Student: The target is the bacterial leucine-responsive regulatory protein, with this sequence: MRKIDLDTMDRRILDTVQADGRISNADLADRVGLSPSACHRRLRRLEEEGVVEGYVALLNGGVLGRGMSVFVSITLDRQQEQDLAAFEAKVRECPEVMECYLMAGDSDYLLRVLVQDGADYERLHTQMLTRLPGVARVRSSFTLRTVAKRTAIPTD

The starting minibinder is: SDSLSDYTLTLTYDPKDPEAVEVVFLAIRAWQIALDGPDDPAARRRADELLEEVRRLAPGDEENERSARAAERSVRRLQQ

Predicted complex (target, then binder):
């Protein structure tokens, strides 16, 4: 995959949009020092090239009763491609799993799940985690609070 | 200065072993109750009762005994 070449103006657009995805094109153009048409063309190009993957609302998990992250390390019985694929397919069906990573280390996968509390994690375990294929071992680590969770990527 | 990391809980278990699952979820429940009410005498008693149940179920299995010890350490630190 070819590296995208970003100029200074592209970086200013990206930094602004990452901070306020609802900014109007007129306000964005004014902030970065471009005409509205030049700003629109640059942002559209960044979107078409895949530098901007999309726009989403960020929700307050605590207000929605999903304020606790639990980090779950999974070890499978077997690590052949078919075993990985079966596990991954089932994990994708669970909306409480916010992130899932294939790990280079002692465990095969690291998941971050969002639940309300320990009782809600017990529900998730019973309804979903026990049904994941090939799981030999689980390590669950409970968080007390989120200190930082950033979305903006440095563009330098 | 206190460290909130002393109050966390990490448990390792075989999710297909119903005895291990029972120990783990009793441990999580004790920890949650202690976290929610560390100075509440009723919560402290309830957490202690759950730890007693964990201690009764854990013997005979090394991982269950590790889970029991982890739960006791975390609950005791929350209650200090």
């Amino acid at each position: 995959m070819r590296k995208i070449d970003l100029d200074t103006m592209d970086r200013r657009i990206l930094d602004t949009v990452q901070a306020d995805g609802r900014i109007s094109n007129a306000d964005l153009a004014d902030r970065v020092g471009l005409s509205p048409s030049a700003c629109h063309r640059r942002l559209r190009r960044l979107e078409e090239e895949g530098v901007v993957e999309g726009y989403v609302a960020l929700l307050n998990g605590g207000v929605l009763g999903r304020g606790m992250s639990v980090f779950v390390s999974i070890t499978l019985d077997r690590q052949q491609e078919q075993d990985l694929a079966a596990f991954e397919a089932k994990v994708r069906e669970c909306p409480e799993v916010m992130e899932c990573y294939l790990m280079a280390g002692d465990s095969d996968y690291l998941l971050r799940v969002l639940v309300q509390d320990g009782a809600d994690y017990e529900r998730l375990h019973t309804q979903m985690l026990t049904r994941l294929p090939g799981v030999a071992r689980v390590r669950s680590s409970f968080t007390l609070r989120t200190v930082a969770k950033r979305t903006a990527i440095p563009t330098d | 200065s206190d460290s909130l990391s002393d109050y966390t809980l990490t448990l390792t278990y075989d999710p297909k072993d119903p005895e291990a699952v029972e120990v783990v979820f009793l441990a999580i429940r004790a920890w949650q109750i202690a976290l929610d009410g560390p100075d509440d005498p009723a919560a402290r008693r309830r957490a202690d009762e759950l730890l007693e149940e964990v201690r009764r179920l854990a013997p005979g299995d090394e991982e269950n005994e590790r889970s029991a010890r982890a739960a006791e350490r975390s609950v005791r630190r929350l209650q200090q």

All structures here are computed, and every effect on binding is a prediction drawn from them rather than a measurement.

The first round is P15S. What happens?

Tutor: The binder's Pro15 sits in a loop, resting against the target's Val135, Arg137 and Val138. With serine, predicted affinity falls. Ser15 only grazes that patch, so the rigid proline ring probably supplies both packing and loop shape. The starting design remains the parent sequence, the one each new swap is made on.

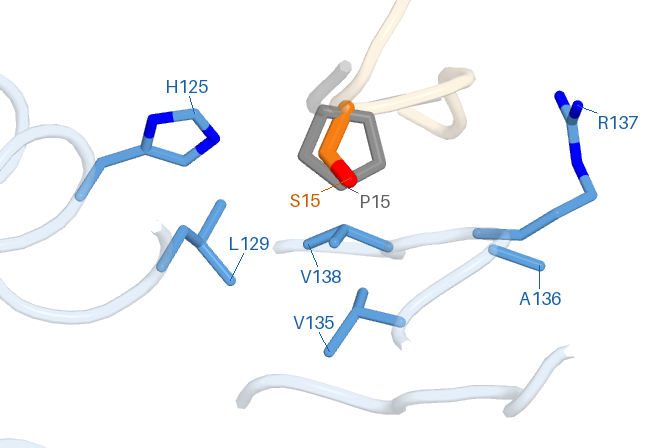
P15S, with the old side chain in gray, the new one in orange and target residues, including Val135, Arg137 and Val138, in blue. The close-ups each come from a single predicted structure, whose polar contacts are dashed; only those that persist from model to model count as bonds in the text.

Student: What about I28F?

Tutor: Ile28, on the binder's first helix, nestles against the target's Gly118, Tyr121 and Phe142. Predicted affinity falls, and the swap is dropped. Phe28 meets target Ser140 and Phe142, while binder Leu9 loses its backbone hydrogen bond to Phe142. The larger ring may disturb the pairing between the binder's first strand and the target's strand.

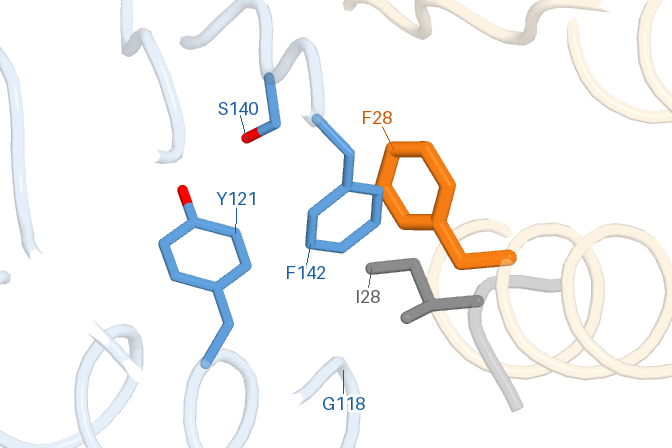
I28F beside target Gly118, Tyr121, Ser140 and Phe142.

Student: And S5A?

Tutor: The binder's Ser5 lies in a loop with no lasting hold on the target. Predicted affinity is about unchanged. Alanine makes no stable contact either, so the hydroxyl seems to matter little. The parent sequence keeps serine.

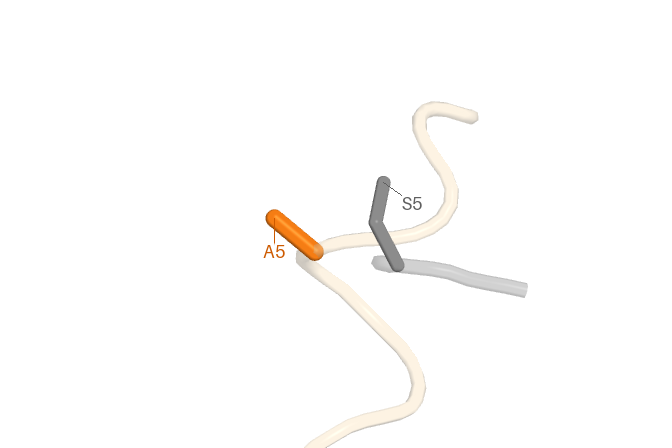
S5A, with no target residue near enough to be drawn.

Student: How does Y13L fare?

Tutor: Tyr13, on the binder's first strand, hydrogen-bonds to target His125, lies against His125 and Val138, and pairs its backbone with Val138. Predicted affinity falls sharply, so tyrosine stays. Leucine preserves the backbone bond and still touches His125, but loses the side-chain hydrogen bond and the packing with Val138. This spot appears to need tyrosine's broad ring and polar tip more than simple hydrophobicity.

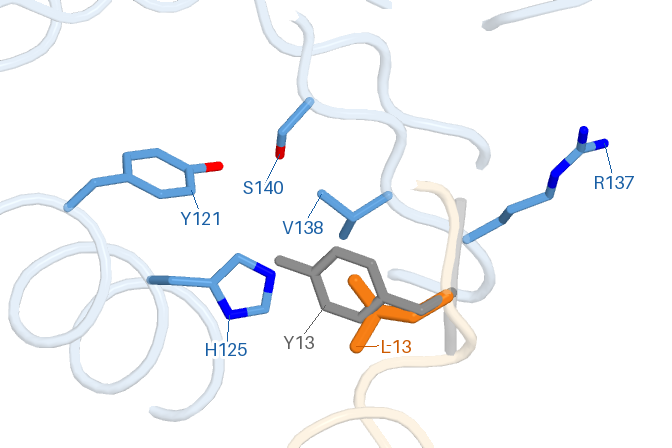
Y13L among target Tyr121, His125, Val138 and Ser140.

Student: What does L9I do?

Tutor: Leu9, on the same binder strand, shares a backbone hydrogen bond with target Phe142. Predicted affinity rises, and L9I enters the parent sequence. Ile9 keeps the bond and adds side-chain packing against Phe142, while binder Thr8 gains a hydrogen bond to that residue's backbone. Isoleucine branches close to the main chain and favors strands, which may steady the pairing. Binder Ile28 loses touch with target Tyr121, so that contact looks dispensable.

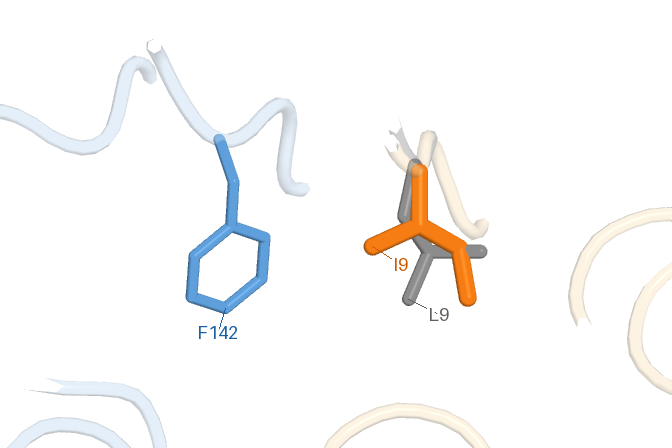
L9I next to target Phe142.

Student: Suppose P15S is made on this new parent sequence?

Tutor: Binder Pro15 still leans on the target's Val135, Arg137 and Val138. Once again predicted affinity falls, and proline is retained. Serine just brushes the surface and, as in the first round, binder Thr12 loses contact with target Arg137. The gain at the other end of the strand apparently does not make proline expendable.

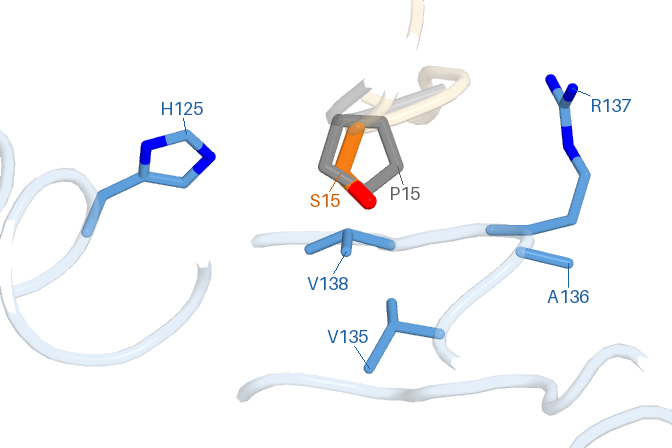
P15S near target His125, Val135, Arg137 and Val138.

Student: What comes of K16R?

Tutor: Lys16, in the same binder loop, donates a hydrogen bond to the backbone of target Val135. Predicted affinity holds roughly level, and the swap is not adopted. Arginine instead forms a salt bridge with target Asp77 and touches Ala136. It may be trading one interaction for others of similar worth.

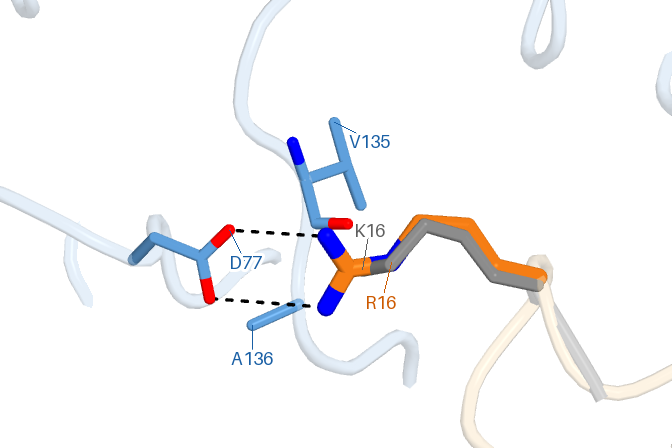
K16R with target Asp77, Val135 and Ala136.

Student: And V21L?

Tutor: Val21, on the binder's first helix, sits against target His125. Here predicted affinity rises, and the parent sequence takes on leucine. Yet Leu21 hardly reaches His125. Elsewhere, binder Tyr13 gains a hydrogen bond to target Ser140, and binder Phe25 loses contact with target Tyr121. Leucine's own contacts don't explain the gain, though it might help position Tyr13.

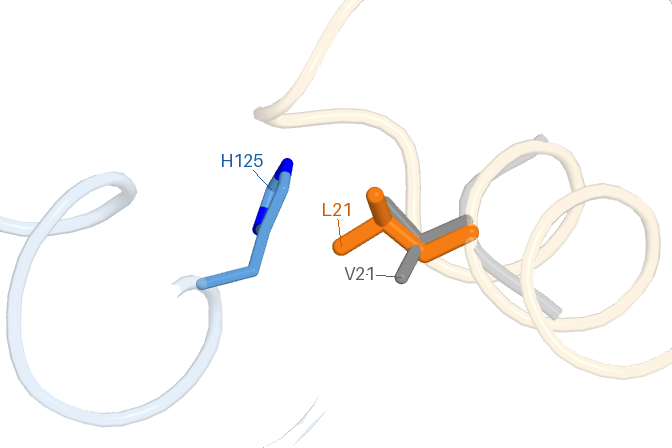
V21L beside target His125.

Student: What about two swaps together, Y7M/K16R?

Tutor: Both are in binder loops, where Tyr7 rests on target Leu144 and Lys16 bonds to the backbone of target Val135. Predicted affinity rises with the pair, and both are carried forward. Met7 keeps the Leu144 contact, while Arg16 now bridges to target Asp77 and also holds the Val135 backbone. Flexible methionine may suit the leucine, and arginine's broad charged tip can serve two partners. Neither can take the credit, since K16R alone made little difference on an earlier parent sequence and Y7M is not tested alone.

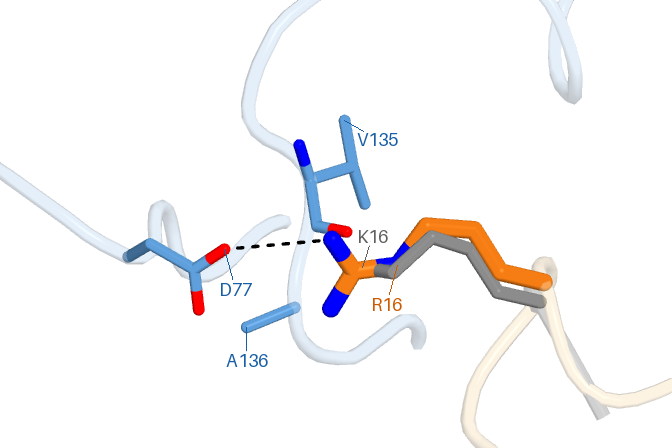
The K16R swap of Y7M/K16R, with target Asp77, Val135 and Ala136.

Student: How does R16Y turn out?

Tutor: The binder's Arg16 has those links to target Asp77 and Val135. Replacing it makes predicted affinity fall, so arginine stays. Tyrosine lies against Val135 and hydrogen-bonds to the backbone of target Leu132, but both original links vanish. A long, positive side chain, whether lysine or arginine, probably better suits an acidic neighbor and a backbone oxygen.

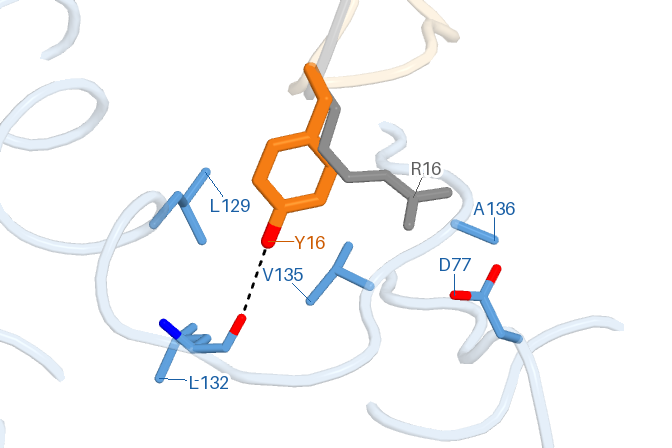
R16Y near target Asp77, Leu132 and Val135.

Student: And R16V/I28T?

Tutor: Binder Arg16 engages target Asp77 and Val135, and binder Ile28 touches target Gly118 and Phe142. Predicted affinity falls, and neither swap is kept. Val16 has no persistent contact with the target. Thr28 still meets Phe142 and hydrogen-bonds to the Gly118 backbone, while binder Tyr13 switches a hydrogen bond from target Ser140 to Tyr121. The cost could come from the lost arginine, the smaller and more polar threonine, or both.

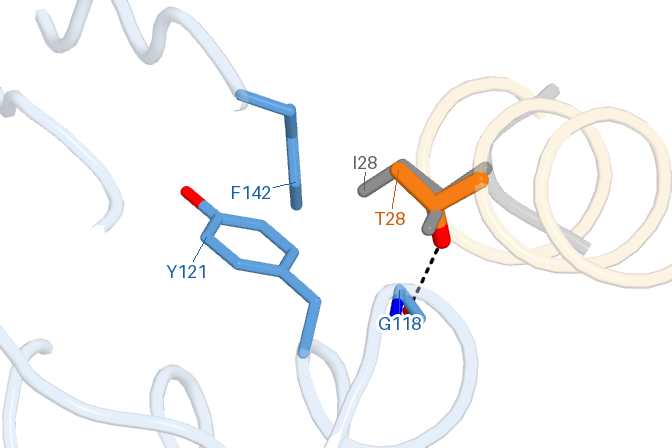
The I28T swap of R16V/I28T, with target Gly118, Tyr121 and Phe142.

Student: What happens with L11E?

Tutor: Leu11, in the binder's first strand, pairs with target Ser140 through the backbone. Predicted affinity falls, leaving the parent sequence as it is. Glu11 keeps that bond, but its neighbors Thr10 and Thr12 lose their packing against target Ser141 and Arg137, respectively. Leucine may support the strand in a way a charged side chain cannot.

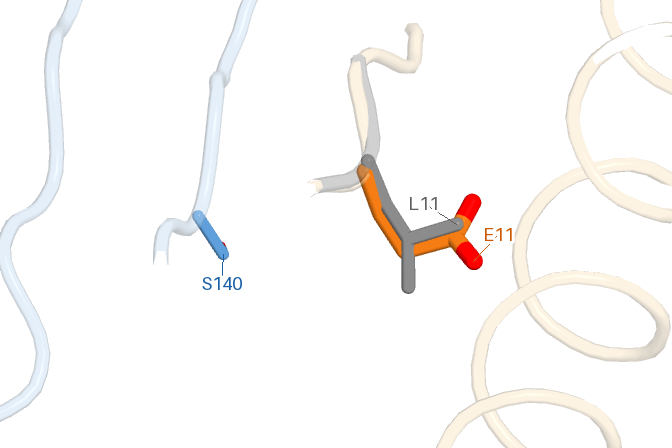
L11E beside target Ser140.

Student: What about T12D, next door?

Tutor: The binder's Thr12 lies against target Arg137. There is little change in predicted affinity, and threonine remains. Asp12 does form salt bridges with target Arg137 and Arg139, so the contacts alone would suggest a gain. Perhaps the cost of stripping water from the charges cancels their attraction.

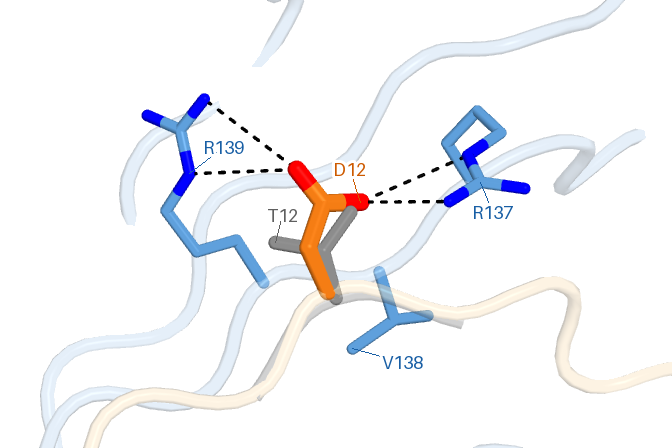
T12D with target Arg137, Val138 and Arg139.

Student: How about F25A?

Tutor: Phe25 reaches from the binder's first helix to Glu122 and His125 on a target helix. Predicted affinity falls a long way, and the swap is discarded. Alanine still touches Glu122 but no longer reaches His125. The large ring likely matters because it covers the histidine and fills the space between the helices.

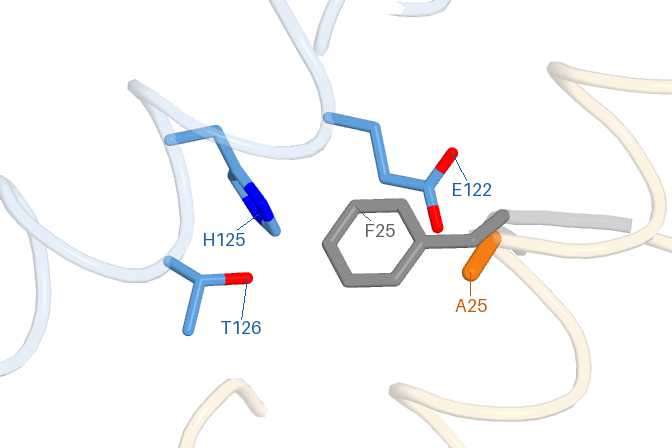
F25A facing target Glu122, His125 and Thr126.

Student: What does T10Q do?

Tutor: Thr10, on the binder's first strand, contacts target Arg139 and Ser141 and hydrogen-bonds to the serine. Predicted affinity stays about where it is. Glutamine reproduces those contacts, suggesting that either polar side chain can do the job. The parent sequence keeps threonine.

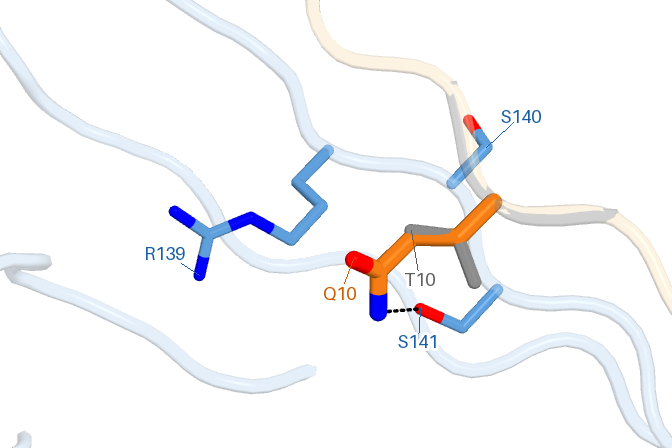
T10Q alongside target Arg139, Ser140 and Ser141.

Student: And Y13E/F25E?

Tutor: Binder Tyr13 hydrogen-bonds to target His125 and Ser140 and rests against His125 and Val138, while binder Phe25 covers target Glu122 and His125. The fall in predicted affinity is steep, and the pair is dropped. Glu13 still hydrogen-bonds to His125 and the Val138 backbone, and Glu25 touches Glu122, but neither packs against the histidine. Hydrogen bonding seemingly cannot replace the rings, and negative charge near Glu122 may add a penalty. This round cannot divide the loss between the swaps.

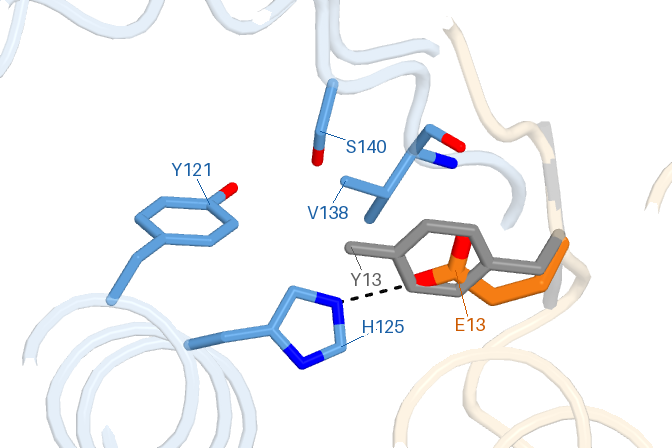
The Y13E swap of Y13E/F25E, with target Tyr121, His125, Val138 and Ser140.

Student: Which design comes out best overall?

Tutor: The one carrying Y7M/L9I/K16R/V21L. Its predicted affinity is far above the starting design's, and its interface is modelled with confidence. Its sequence is: SDSLSDMTITLTYDPRDPEALEVVFLAIRAWQIALDGPDDPAARRRADELLEEVRRLAPGDEENERSARAAERSVRRLQQ

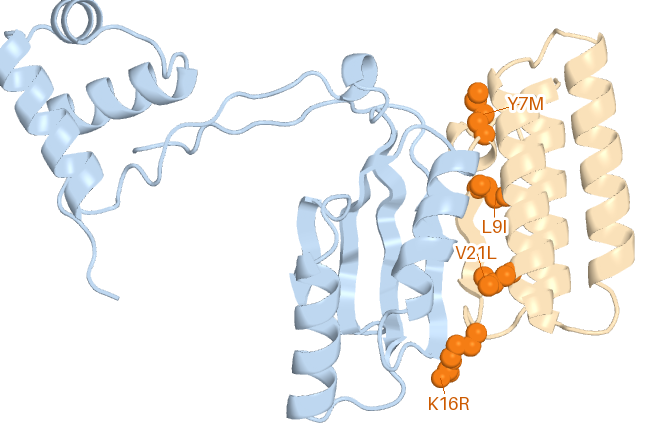
The whole final complex, with the target in pale blue, the binder in pale orange and the side chains changed by Y7M/L9I/K16R/V21L as orange spheres.

Student: So what does this target want from a binder?

Tutor: The predictions favor a binder strand whose positions 9, 11 and 13 pair with the backbone of target Phe142, Ser140 and Val138, with isoleucine at 9 and hydrophobic leucine at 11. Above all, they favor the binder's aromatic Tyr13 and Phe25 around target His125. In the binder's loop, they prefer proline at 15 and a long, positive side chain at 16, near target Asp77 and Val135. On its helix, they prefer leucine at 21 and isoleucine at 28. Binder Met7 fits against target Leu144, though its own contribution is unresolved.

They argue against removing either aromatic ring, replacing the proline with serine, putting a negative charge at binder position 11 or a bulky ring at 28. Binder positions 5, 10 and 12 tolerate the swaps tried, and an added salt bridge does not by itself ensure higher predicted affinity.